Antibody Fv variants against a molybdopterin synthase sulfur carrier subunit

The target was the molybdopterin synthase sulfur carrier subunit from Lewinellaceae.

Target sequence: MEKITLLCFGVARDITGAGNVSLHLRPRPSVADVRQQLIADYPAFGELVSFAIARNEEYADPDEVVENGDVLAIIPPVSGG

Starting Fv, with heavy (HC) and light (LC) chains each numbered sequentially: VH: EVQLVESGGGLVQPGRSLRLSCAASGFTFSSYKMNWVRQAPGKGLEWVSGIYHDGSPTSYADSVQGRFTISRDNGKNSLYLQMNSLRAEDTALYFCAKEGGAVASLFALDVWGQGTMVTVSS VL: QSELTQPRSVSGSPGQSVTISCTGSSSNPPLMVFVHWYQQHPGKAPKLLISGNNKRASGVPDRFSGSKSGNTASLTISGLQAEDEADYYCQSFDFNRDVLVFGTGTDVTVL

Here is the predicted structure of the unmutated complex.
């Protein structure tokens, strides 16, 4: 199992209680796998209208594989748009 | 054209209060995080506070914590800064600034107002 | 308070390149995740030059470029021109403190 860390801000920081969160996943997980594990560990994420994962400063597609050294961030929903 | 126009600055005595306003136009104000940044004469930029699209404040700079309150009115496209218990070190040009909406511009201040001057002096 | 350290001033002749460094303290999460750069001419509001470490804002000439390595980000101005004489600030977000952090600022002089 690999430790995957995501940066947290806004409502994501409120949910996790910190500026980052760590998940444990099989090596080379997809972004979809990371998203699924995040909701499993923190069910409040499943209650958001939407949230996204950024990988290396870009929105990540669900099929993208997380590589060692990647910078991951949880992007909370944007309202009003 | 995206515009931000600050107002409400002036000369005030220490211990008094002042309320700054920022009028926004040219974009969907309610979709973006907003910030106040200040610059003392001849000095660098200091972030003061930010506010999420829904009116939840982020944090405050340590120097203003407990004295300043950020707020917004999405119906009036306006951002506010209530400044209480003003001190000489609060003397600065206060800028209203909009955050970008793209991941590449996350936490970047992509549009700035011209600023409103606050002078705190006896 | 957290601070991003920049050189106080740099100078160059027209047509030369100058590089401005921006160094954050080591932390976890690090300060140098999303680094942005601003230009400020005297009496004017700051203007966003570079966002996301290396993406030029709209209308910014490609002689401005940004990069990041470890705890240091850099802004390079190639083909220096008189209008590039200004103050330059880097900026990041401190995830541990939930605050925006500006660099100390760099005065660029064109000789």
């Amino acid at each position: 199992m690999e430790k995957i860390t995501l940066l947290c801000f806004g409502v994501a920081r409120d949910i996790t209680g910190a500026g980052n969160v760590s998940l444990h996943l099989r090596p080379r997980p997809s972004v979809a796998d990371v998203r699924q594990q995040l909701i499993a560990d923190y069910p409040a994420f499943g209650e958001l209208v939407s949230f996204a994962i950024a990988r290396n400063e870009e929105y990540a597609d669900p099929d993208e594989v997380v590589e060692n050294g990647d910078v991951l961030a949880i992007i909370p929903p944007v309202s009003g748009g | 054209e995206v515009q931000l126009v600050e107002s409400g600055g002036g000369l005030v005595q220490p211990g008094r209060s002042l309320r700054l306003s920022c009028a926004a136009s040219g974009f969907t104000f309610s979709s973006y995080k907003m910030n106040w940044v200040r610059q003392a004469p001849g000095k660098g930029l200091e972030w003061v506070s930010g506010i999420y699209h829904d009116g939840s404040p982020t944090s405050y700079a340590d120097s203003v914590q407990g004295r300043f309150t950020i707020s917004r009115d999405n119906g009036k496209n306006s951002l506010y800064l209530q400044m209480n218990s003003l001190r000489a070190e609060d003397t600065a040009l206060y800028f209203c600034a909009k955050e970008g909406g793209a991941v590449a511009s996350l936490f970047a201040l992509d549009v700035w107002g011209q600023g409103t001057m606050v002078t705190v002096s006896s | 308070q957290s601070e991003l350290t920049q050189p106080r001033s740099v100078s160059g002749s027209p047509g030369q390149s100058v590089t401005i460094s921006c160094t954050g303290s080591s932390s976890n999460p690090p300060l140098m995740v999303f680094v942005h750069w601003y230009q400020q001419h005297p009496g004017k509001a700051p203007k966003l030059l570079i966002s996301g470490n290396n993406k030029r804002a709209s209308g910014v000439p490609d002689r401005f470029s940004g990069s990041k390595s470890g705890n240091t980000a850099s802004l390079t101005i190639s083909g220096l021109q008189a209008e590039d004489e200004a103050d330059y600030y880097c900026q990041s977000f401190d995830f541990n403190r939930d605050v925006l952090v500006f660099g100390t600022g760099t005065d660029v002089t064109v000789l």

All structures and binding changes here were predicted by a computational model, and none was measured.

The first variant was HC Y52L/LC F34R. HC Tyr52 lay against target Gly10 and hydrogen-bonded to its backbone, while LC Phe34 rested on target Glu57. When we introduced the pair, we saw far looser predicted binding and kept the parent. The variant could not be placed reliably, and the loss of either ring might have been responsible.

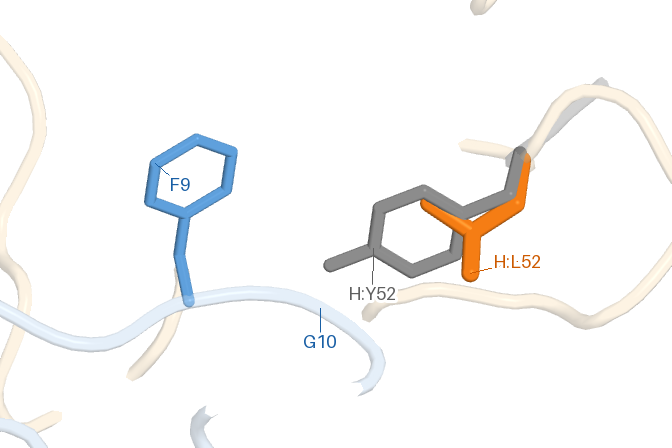
HC Y52L overlaid on the parent's pose near target Phe9 and Gly10, with the old side chain gray, the new one orange and target residues blue. Throughout, dashed lines are the polar contacts of just the one model drawn; the discussion ignores those that don't recur across predictions.

In HC S30T/F107L, Ser30 had no consistent target contact, whereas Phe107 leaned on target Phe9. Predicted affinity was diminished versus the parent, and the variant was dropped. Its binding geometry was uncertain, but leucine may have been a poor substitute in a contact between aromatic rings.

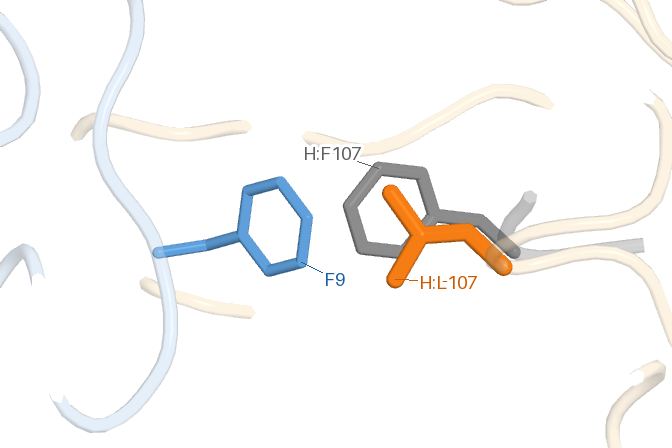
HC F107L beside target Phe9.

HC T28N/S31M replaced Thr28, which had no regular partner, and Ser31, which grazed the target's Ser79, Gly80 and Gly81 tail. Following these replacements, the Fv was predicted to bind more weakly, so the parent stayed. No dependable structure emerged, and the sparse original contacts did not explain the loss.

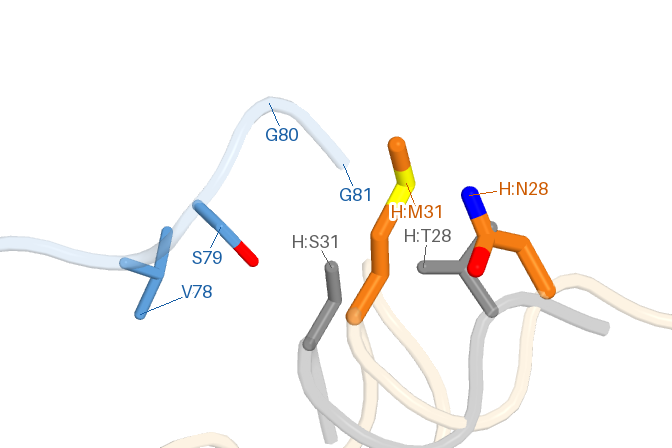
HC T28N/S31M with target Val78 through Gly81.

HC K33S/Y52S changed Lys33, which did not steadily touch the target, and the tyrosine on target Gly10. With both serines introduced, modelled binding was much looser, and neither was kept. The pose was unresolved. Losing the tyrosine ring was a plausible cause, though not an isolated one.

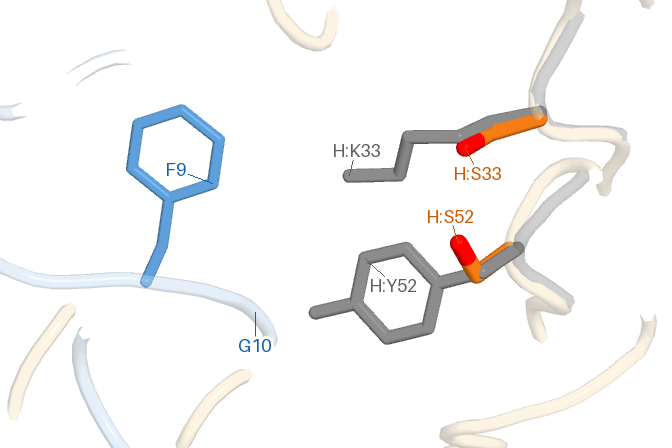
HC K33S/Y52S overlaid on the parent's pose near target Phe9 and Gly10.

HC S31T/LC D98S altered the serine near the target's tail and the aspartate lying against target Arg13. Computed affinity fell far below that of the parent, which was retained. There was no trustworthy pose, but removing a negative charge beside an arginine may have contributed.

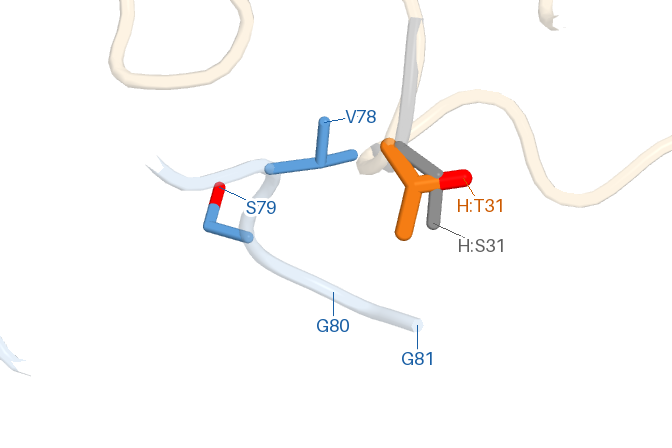
HC S31T overlaid on the parent's pose beside target Val78 through Gly81.

HC F107V/LC K55H replaced the ring on target Phe9 and a lysine without lasting target contact. Following this change, the Fv was expected to bind far more weakly, and the variant was set aside. Its placement was uncertain, though valine was perhaps too short to reach target Phe9.

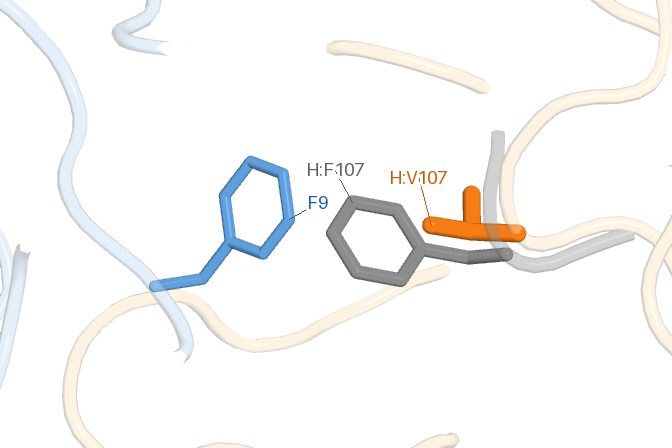
HC F107V overlaid on the parent's pose at target Phe9.

HC Y52L alone changed the tyrosine that covered and hydrogen-bonded to target Gly10. When we introduced it, predicted binding was far looser, with no reliable pose, and the parent stood. This replacement was thus sufficient for a large loss. Glycine leaves its backbone exposed, and a flat ring probably covered it better than leucine or serine could.

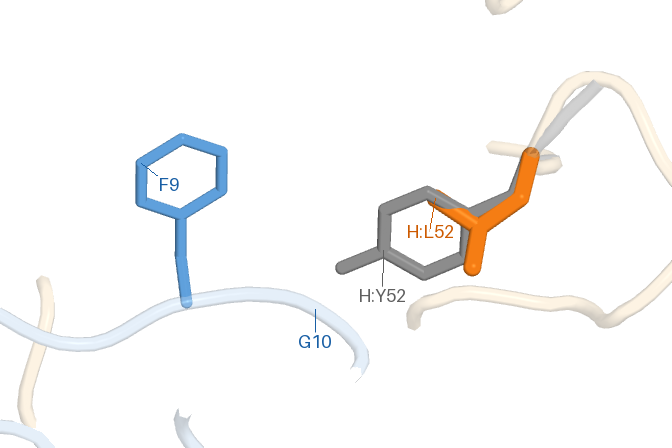
HC Y52L superposed on the parent's pose with target Phe9 and Gly10.

LC N53K replaced an asparagine that hydrogen-bonded to target Glu57. Predicted affinity improved greatly, and this variant became the parent. LC Lys53 bonded to target Glu57 through its own backbone. Elsewhere, framework residue LC Lys68 gained a salt bridge to that glutamate, and HC Val103 reached target Ile75. The added positive charge likely suited the acidic target loop carrying Glu57 and Glu58.

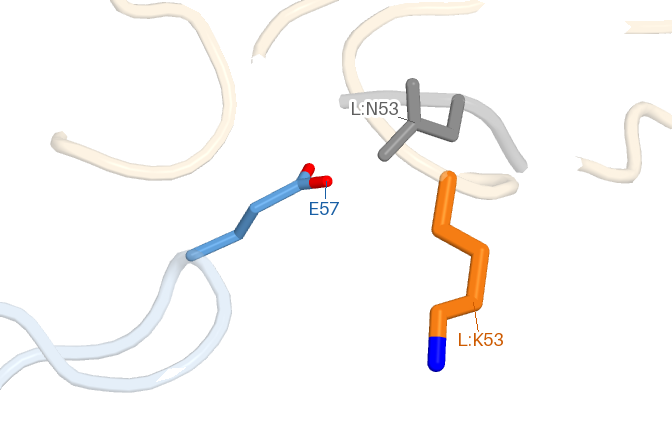
LC N53K beside target Glu57.

HC P57R/LC R97A changed two residues without stable target contacts. Following the replacements, the Fv was predicted to bind more strongly, and both were carried forward. HC Arg57 lay against target Gly10 and formed a salt bridge with Asp14, although it also approached the like charge of Arg13. LC Ala97 stayed unengaged, while LC Asn28 gained a hydrogen bond to target Asn20 and LC Pro29 settled against it. The salt bridge seemed the likeliest benefit, but neither replacement was tried alone.

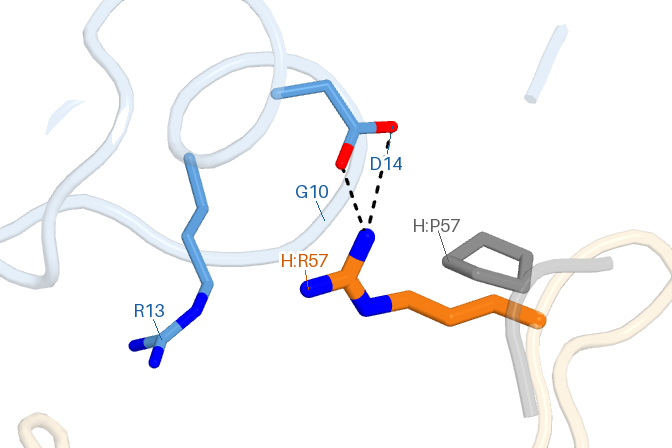
HC P57R among target Gly10, Arg13 and Asp14.

In LC F34N/F93M, Phe34 had rested on target Glu57 and Phe93 had brushed target Phe9. Introducing the pair gave much looser computed binding, so the parent was kept. LC Asn34 scarcely reached target Glu57, LC Met93 held no steady contact, and LC Phe95 lost its packing against target Cys8. The two rings may have supported neighboring contacts as well as their own.

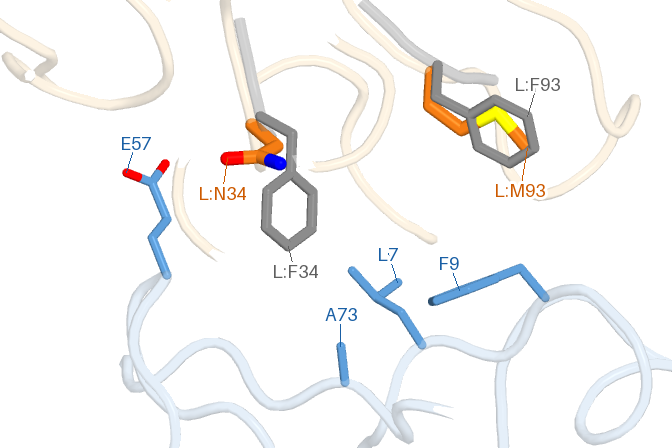
LC F34N/F93M with target Leu7, Phe9, Glu57 and Ala73.

HC D54F/LC N96E replaced an aspartate with no regular partner and an asparagine whose backbone hydrogen-bonded to target Arg13. Predicted affinity was roughly retained, and the parent remained unchanged. HC Phe54 only grazed target Ser79, and LC Asn28 lost its bond to target Asn20. LC Glu96 preserved the backbone bond, which presumably depended little on the side chain.

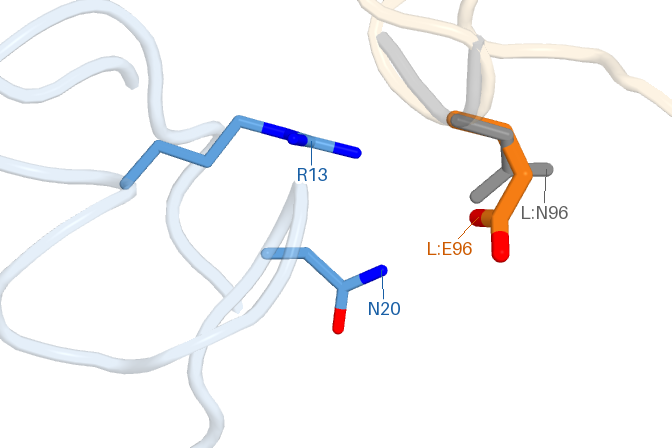
LC N96E near target Arg13 and Asn20.

In LC V33Y/G52H, Val33 had sat against target Leu7 and Val71, and Gly52 had just reached target Glu57. Following these replacements, the Fv bound more weakly in the model, and they were discarded. LC Tyr33 kept the valine's partners, added target Glu57 and Ala73, and hydrogen-bonded to the target backbone at Asn56, Glu57 and Val71. LC His52 touched target Glu57 and bonded to its backbone, and LC Lys55 gained a salt bridge to target Glu58. However, HC Val103 lost target Glu57 and Glu58, and LC Asn28 lost its bond to target Asn20. The added bulk may have displaced contacts worth more than those it created.

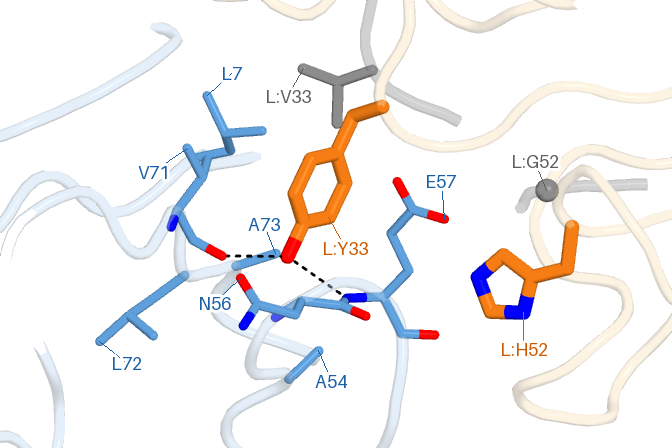
LC V33Y/G52H with target Leu7, Asn56, Glu57, Val71 and Ala73.

HC F107V/LC N96M changed the ring on target Phe9 and the residue whose backbone bonded to target Arg13. When we introduced both, predicted binding was far looser, leaving the parent in place. No credible pose resulted. Since LC position 96 had accepted glutamate, suspicion fell mainly on the valine.

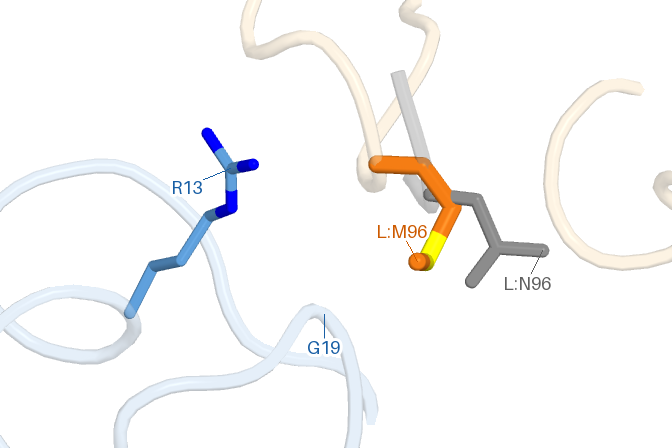
LC N96M near target Arg13 and Gly19.

HC D54S/F107Y replaced the unengaged Asp54 and added a hydroxyl to the ring on target Phe9. Modelled affinity was sharply diminished, and the variant was dropped. Its contacts could not be assigned, but the hydroxyl may have fitted poorly in a nonpolar contact.

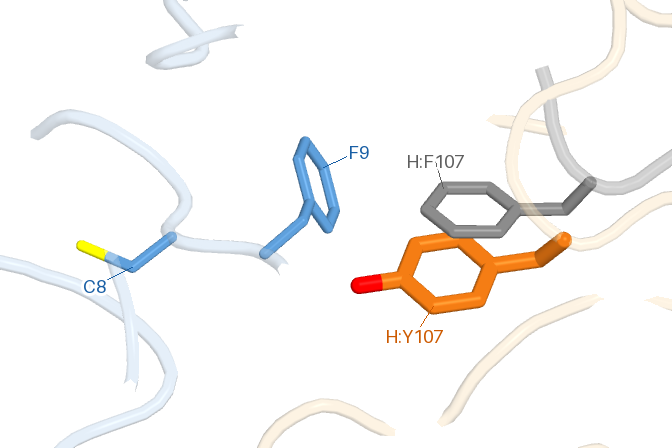
HC F107Y beside target Cys8 and Phe9.

HC G101T/A102G altered two CDR-H3 residues, neither in steady contact with the target. Following this change, the Fv was predicted to bind more strongly and became the parent. HC Thr101 found no regular partner and HC Gly102 only skimmed target Tyr59, so contacts did not explain the gain. A change in the loop's preferred shape was one possibility.

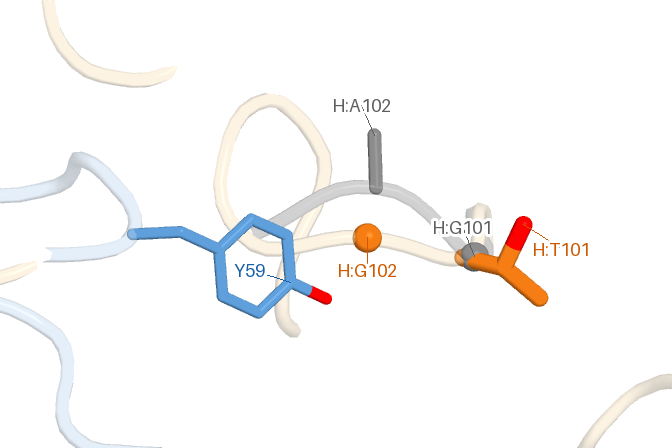
HC G101T/A102G near target Tyr59.

In LC F34P/F95Y, Phe34 had contacted target Glu57, while Phe95 had nestled among target Leu7, Cys8, Phe9 and Gly19, its backbone bonded to Arg13. With the pair introduced, computed binding was much looser, and the parent was retained. The pose was undetermined. Proline might have distorted its loop, or the hydroxyl might have crowded a snug site.

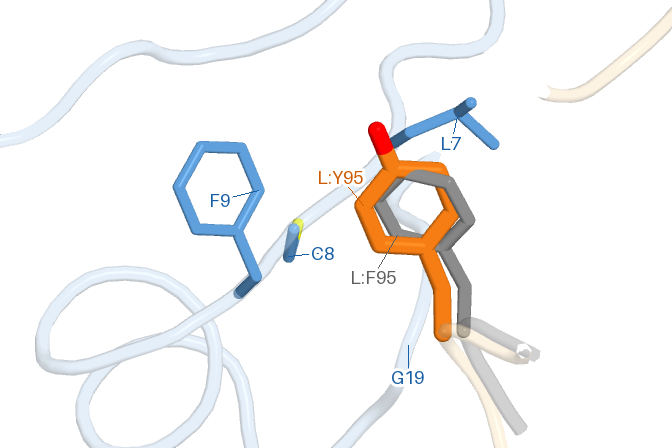
LC F95Y among target Leu7, Cys8, Phe9 and Gly19.

In LC N28D/D98Y, Asn28 had lightly touched target Asn20 and Asp98 had lain against target Arg13. Predicted affinity was greatly diminished, and neither replacement was kept. LC Asp28 had no stable contact. LC Tyr98 bonded to the backbone of target Cys8 and pressed against target Phe9, Arg13 and Gly19. Meanwhile HC Arg57, LC Phe93 and LC Phe95 lost their packing on target Gly10, Phe9 and Cys8, respectively, suggesting that the large ring had pushed its neighbors aside.

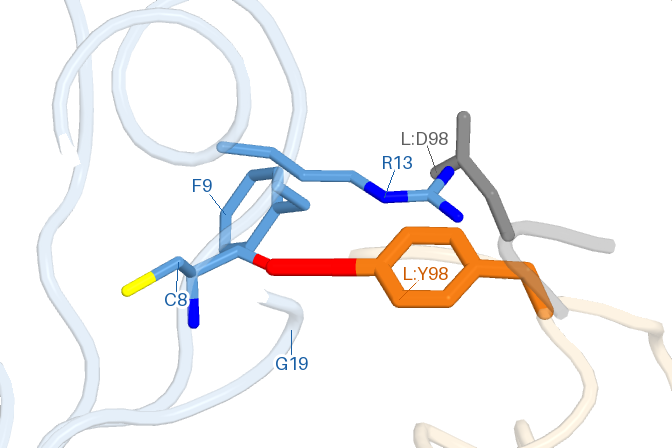
LC D98Y with target Cys8, Phe9, Arg13 and Gly19.

The best design overall carried HC P57R/G101T/A102G and LC N53K/R97A. Its interface was modelled with confidence, and its predicted binding was far stronger than that of the starting Fv.

Final sequence: VH: EVQLVESGGGLVQPGRSLRLSCAASGFTFSSYKMNWVRQAPGKGLEWVSGIYHDGSRTSYADSVQGRFTISRDNGKNSLYLQMNSLRAEDTALYFCAKEGTGVASLFALDVWGQGTMVTVSS VL: QSELTQPRSVSGSPGQSVTISCTGSSSNPPLMVFVHWYQQHPGKAPKLLISGKNKRASGVPDRFSGSKSGNTASLTISGLQAEDEADYYCQSFDFNADVLVFGTGTDVTVL

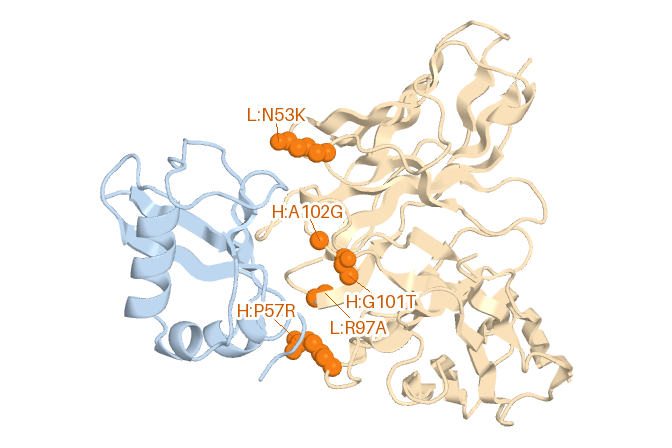
The final complex, with the target pale blue, the binder pale orange and side chains differing from the start as orange spheres.

The predictions favored aromatic and nonpolar cover over target Leu7 through Gly10. HC Tyr52 lay on target Gly10, HC Leu106 and Phe107 joined LC Phe93 and Phe95 around target Phe9, and LC Pro29 and Val33 met target Leu7. At the target's acidic Glu57 and Glu58, they favored packing from HC Val103 and LC Phe34 together with positive charge: in the final model, LC Lys53 paired with target Glu58 and LC Lys68 with target Glu57. HC Arg57 supplied a cation for target Asp14, HC His53 bonded to the backbone of target Val78, and the backbones of LC Phe95 and Asn96 held target Arg13 beside LC Asp98.

The predictions disfavored giving up the ring at HC Tyr52. On the less direct evidence of paired replacements, they also disfavored changing HC Phe107 or LC Phe34, Phe93, Phe95 or Asp98, and adding bulk at LC positions 33 and 52, where new contacts came at the expense of existing ones.